# Mutations in a nanobody against an alphaproteobacterial oxidoreductase

The binder covered a largely helical surface of an oxidoreductase from Alphaproteobacteria, where hydrophobic side chains lay among arginines and were bordered by loops bearing acidic and polar residues.

Target sequence: MKLIRDGKIAKDEWSYETESPKLPLKKPTIVDYEVWESTKDELLKQDVQIGVKLKSDQSPDLISKDLEQIGIVVLEFPLFRDGRPFSYAVLLRSRYNYKKEIRAVGNILQDQFNFLQRCGFSSVKVSEDIDETIWEKSVSRIKHVYQWSVDKSVPIKELRKKQ

Starting nanobody (VHH) sequence: QVQLQESGGGLVQPGGSLRLSCAASGRTSSDDPMSWFRQAPGKEREFVAVALFSEGKIFYADSVQGRFTVSRDDAKNTVYLQMNSLKPEDTAVYYCAILKIYRGGRAESYWGQGTQVTVSA

Residues are numbered sequentially along each chain, not by an antibody convention. All structures and binding effects came from computation, and none was measured. Each variant was built on and compared with the reference, the best design up to that point.

## L52D+A107M

In CDR2, L52 lay against target V90 and L91. In CDR3, A107 touched target Y88 and made backbone hydrogen bonds to target D57 and R84. If tested, L52D+A107M was expected to fall far behind the reference. No reliable binding pose emerged. A charge on a hydrophobic patch or crowding at position 107 could have been responsible, but the two were not separated.

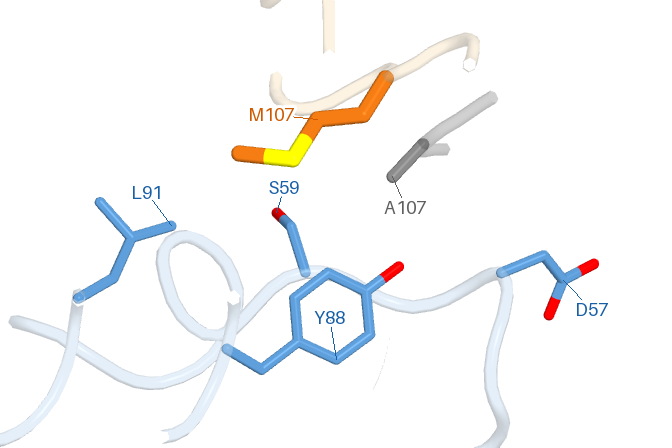
A107M laid onto the earlier pose near target D57, S59, Y88 and L91, with the old side chain gray, the new one orange and target residues blue. Throughout, dashed lines are the polar contacts of just the one model drawn; a bond that most other predictions lack is treated as absent in the text.

## A107Y

This mutation placed an aromatic ring on the alanine held by target D57, R84 and Y88. Predicted binding worsened. The nanobody adopted a different pose, with Y107 against target R93 and G120 and hydrogen-bonded to the G120 backbone. The original site probably lacked room for so large a residue.

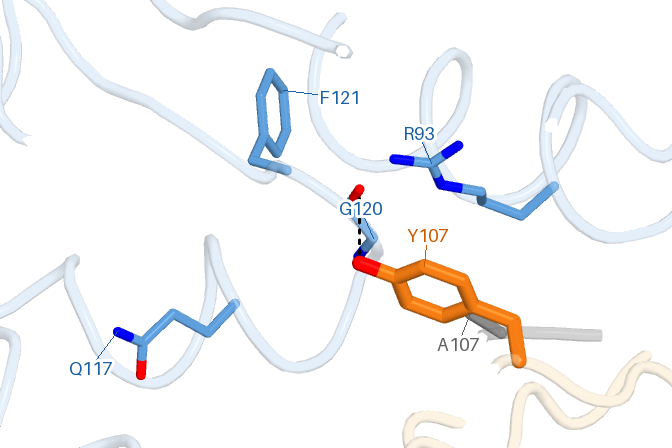
A107Y near target R93, Q117, G120 and F121, with the old binder laid onto the new pose.

## L99T

L99, in CDR3, rested on target R84 and Y88. L99T increased the predicted affinity and became the reference. Threonine kept only the R84 contact, and the pose shifted. Binder F37, L52 and E55 gained packing on target D82, S87 and L91, respectively, while D31, P33 and A107 lost contacts. Removing the bulky end of leucine may have let the nanobody settle more favorably.

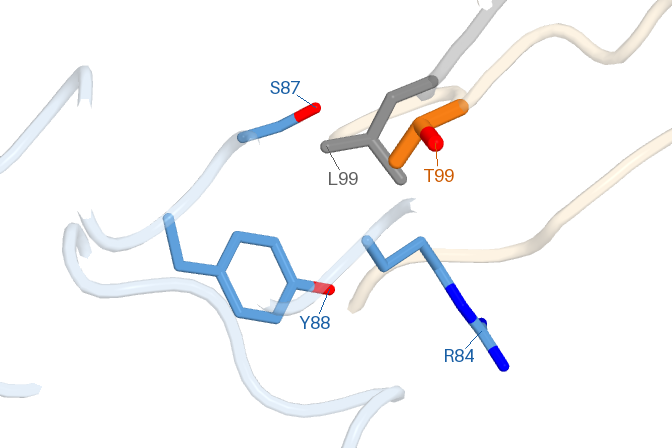
L99T beside target R84, S87 and Y88.

## D31S+E55P

D31, in CDR1, now only grazed target R95. E55, in CDR2, formed a salt bridge with R95, hydrogen-bonded to target S94 and packed against L91 and R95. D31S+E55P rendered the binder far less potent in predicted binding, and no pose could be assigned with confidence. Both acids near R95 were gone, and proline may have distorted the loop, although the contribution of each mutation was unresolved.

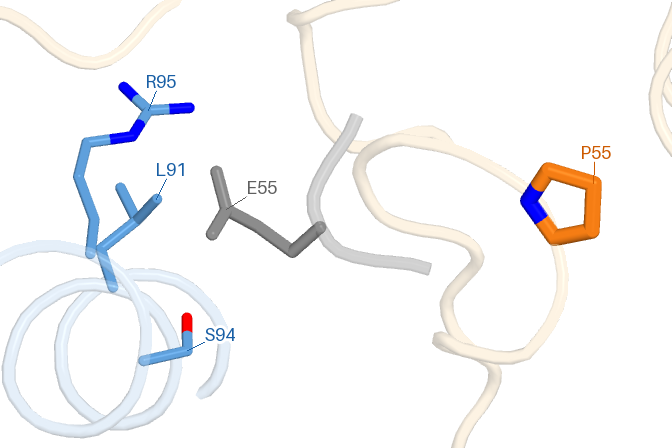
E55P laid onto the earlier pose near target L91, S94 and R95.

## E55M

Here the glutamate paired with target R95 was replaced alone, by an uncharged residue of similar length. The variant was predicted to come out far behind the reference. Methionine touched only target S94, and neighboring binder S54 also lost its hydrogen bond to R95. This suggested that the charge pair anchored CDR2 in a way that packing could not replace.

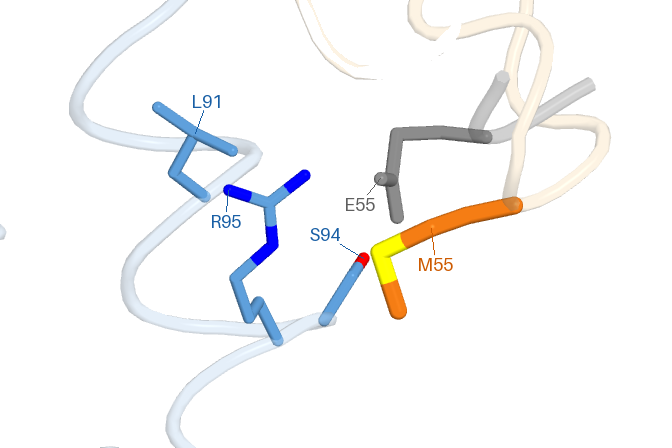
E55M beside target L91, S94 and R95.

## S109D

S109, near the end of CDR3, lay against target R84. Modelled binding with S109D worsened sharply. Aspartate still touched the arginine but sat close to target D82, with which binder F37 and W111 lost contact. Repulsion between the acids probably outweighed any attraction to R84.

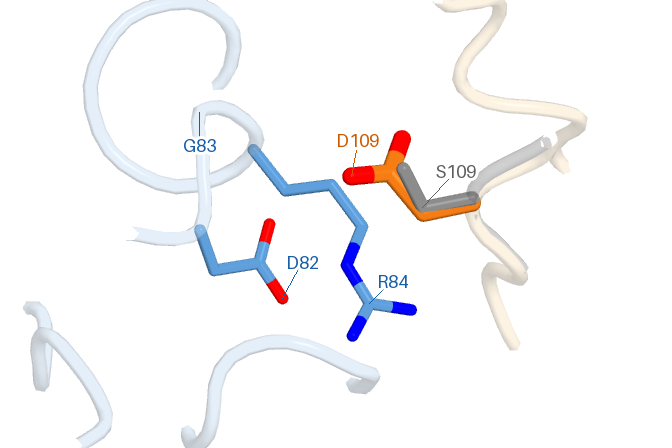
S109D beside target D82, G83 and R84.

## K57H

K57, in CDR2, packed against target V90. K57H decreased the computed affinity. Histidine barely reached target V90 and S94, and binder F37, L52 and E55 lost the packing gained with L99T. The shorter, stiffer side chain apparently substituted poorly for the flexible stem of lysine.

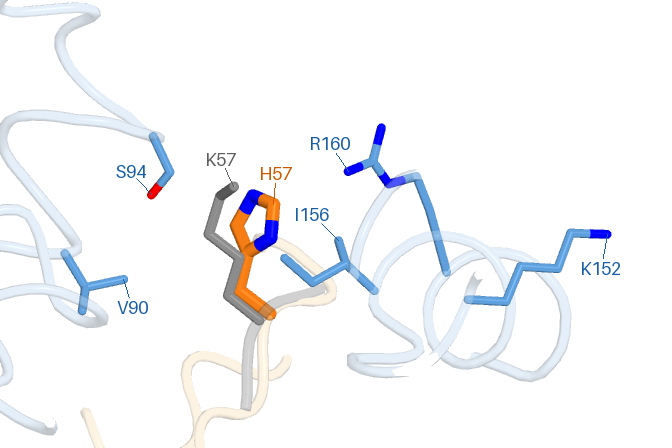
K57H near target V90, S94, K152, I156 and R160.

## K57Y

The same lysine on target V90 was next exchanged for a larger ring. K57Y was predicted to make the binder less potent. Tyrosine rested on target S94 instead, and the same F37, L52 and E55 contacts disappeared. Both variants were consistent with a need for flexibility here, although each also removed a positive charge.

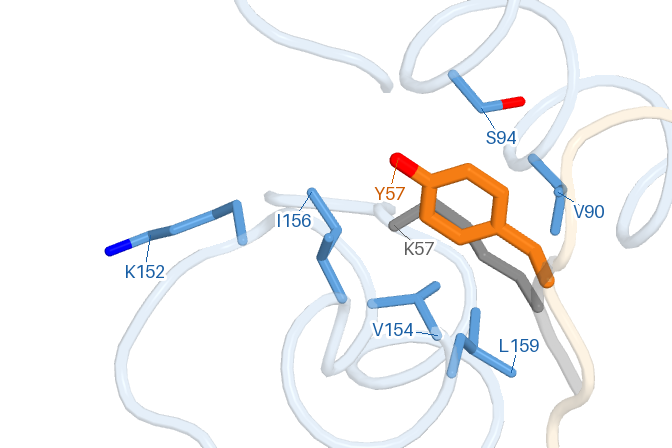
K57Y near target V90, S94, K152, V154, I156 and L159.

## E55T+G105T

These mutations altered the salt-bridge partner of target R95 and a CDR3 glycine whose backbone hydrogen-bonded to target S59. In a test, the pair would be expected to trail the reference by a wide margin. No dependable pose was found. Losing the E55 charge might have sufficed, given E55M, so the effect of G105T remained unknown.

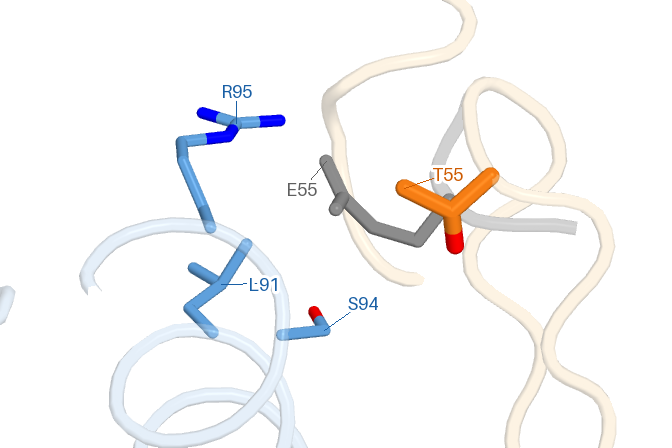
E55T laid onto the earlier pose near target L91, S94 and R95.

## S35T+S109L

S35, in CDR1, made marginal contact with target G83, while S109 lay on target R84. Predicted binding with S35T+S109L improved, and both were carried forward. T35 only brushed target S87, whereas L109 packed against target D82 and R84. Binder F47 gained contact with target R81, and W111 lost its contact with D82. Leucine plausibly covered the nonpolar stems of the charged pair without the repulsion suspected for aspartate, but neither mutation was tried alone.

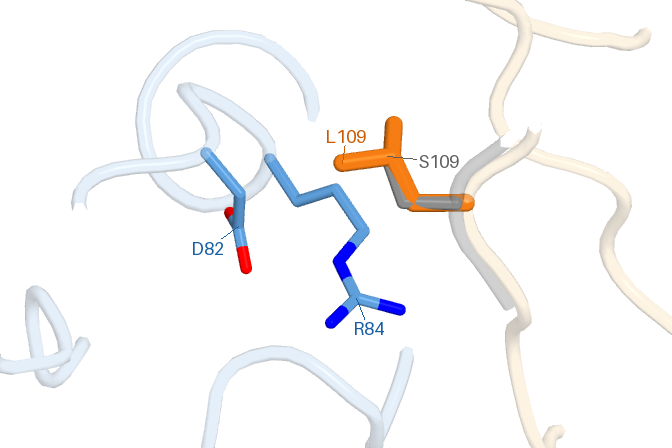
S109L beside target D82 and R84.

## M34N

M34, in CDR1, had no persistent contact with the target. M34N left the predicted affinity essentially unaltered and was not retained. Asparagine likewise made no steady contact. Binder A107 regained target Y88 while L52 lost target S87, an exchange that may have balanced out.

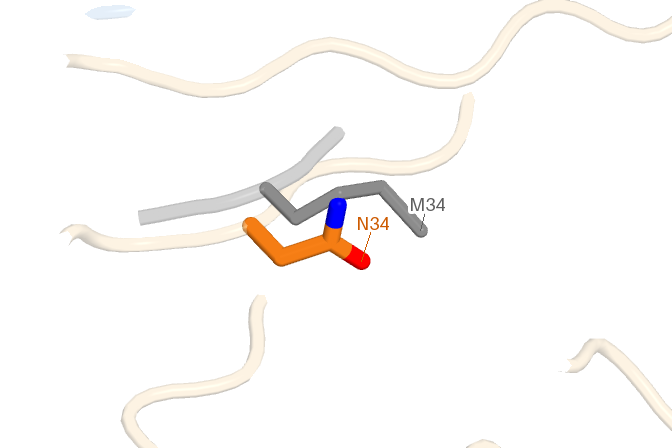
M34N, with no target residue close enough to be drawn.

## T99E

T99 touched target R84. T99E rendered the binder neither clearly more nor less potent in the model, so threonine stayed. Glutamate kept that contact and added a hydrogen bond to target S87, but formed no salt bridge with R84. The new bond may only have repaid the cost of partly burying a charge.

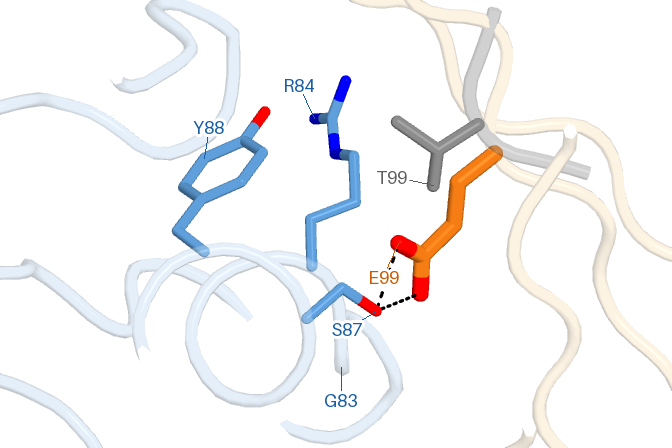
T99E beside target G83, R84, S87 and Y88.

## G56Y+E108Y

G56, in CDR2, made no steady target contact, and E108, in CDR3, scarcely touched target R84. G56Y+E108Y was predicted to finish far behind the reference. Neither tyrosine added contacts, the pose shifted, and framework E44 and F47 lost their packing on target L109 and D82, respectively. The local contacts did not explain so large a decline, though altered loop conformations might have.

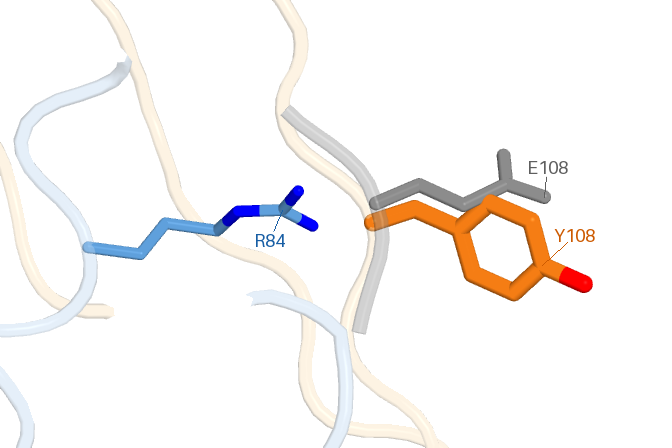
E108Y near target R84.

## F59I

F59, in CDR2, packed against target V90 and R118. Computed binding with F59I improved, making this variant the reference. Isoleucine kept both contacts and also reached target C119. Binder Q39 gained a hydrogen bond to target R81, although D62 lost its salt bridge with R118 and F47 its contact with D82. A compact branched side chain probably fitted this hydrophobic site better than a flat ring.

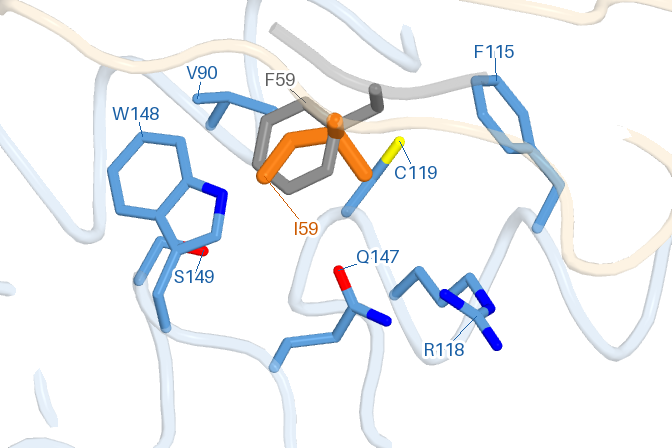
F59I near target V90, F115, R118 and C119.

## R106T

R106, in CDR3, lightly touched target D57. R106T did not appreciably alter the predicted affinity and was not kept. Threonine made similarly slight contact, while binder I59 gained packing on target F115 and D62 recovered its salt bridge with R118. The arginine's charge seemed to contribute little, despite the nearby acid.

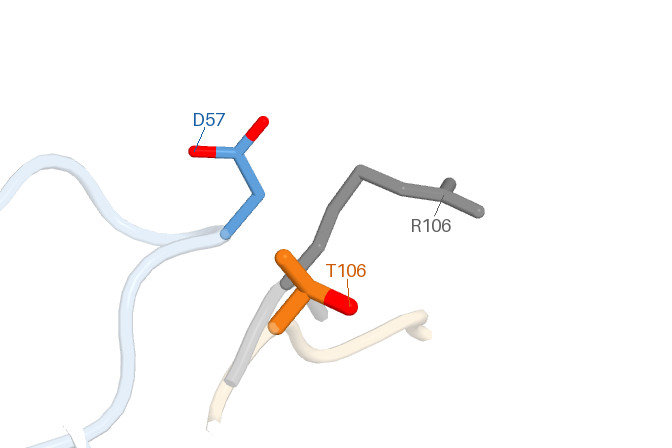
R106T near target D57.

## The final design

The best design combined S35T, F59I, L99T and S109L. It was predicted to bind far better than the starting nanobody, with a confidently modelled interface.

Final sequence: QVQLQESGGGLVQPGGSLRLSCAASGRTSSDDPMTWFRQAPGKEREFVAVALFSEGKIIYADSVQGRFTVSRDDAKNTVYLQMNSLKPEDTAVYYCAITKIYRGGRAELYWGQGTQVTVSA

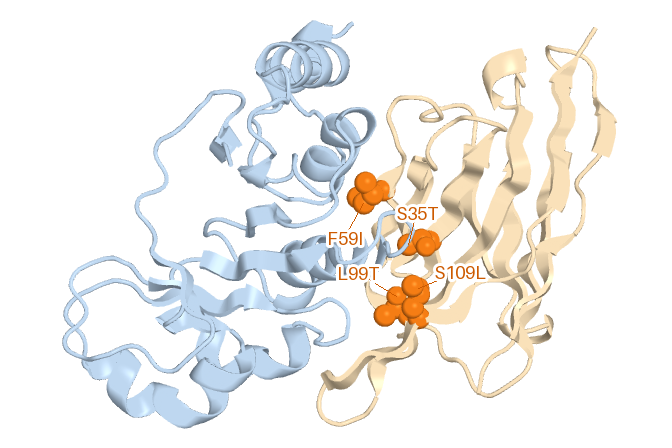
The final complex, with the target pale blue, the binder pale orange and side chains that differ from the start shown as orange spheres.

## What the target favored

The predictions favored a binder that paired hydrophobic packing with well-placed polar anchors. Binder F47, V50, L52 and I59 covered the patch around target F86, V90, L91 and F115, with isoleucine preferred to phenylalanine at 59 and lysine to either ring tried at 57. Target R95 called for an acid at binder 55, supported in the final model by S54 and D31. The framework also contributed, with Q39, R45 and W111 meeting target R81, and Y60 and Q65 hydrogen-bonding to target R118.

In CDR3, binder G105 and A107 made backbone hydrogen bonds to target S59 and D57, and position 107 appeared to need a small side chain. Position 99 favored threonine over leucine and tolerated glutamate. Leucine at 109, introduced alongside T35, suited the surface of target D82 and R84. Positions 34 and 106 each accepted a substitution without clear benefit.

The predictions argued most directly against removing the charge at binder 55, placing an acid beside target D82, or putting rings at binder 57 or 107. Mutations at 31, 52, 56, 105 and 108 occurred only in unfavorable pairs, so their individual costs remained uncertain.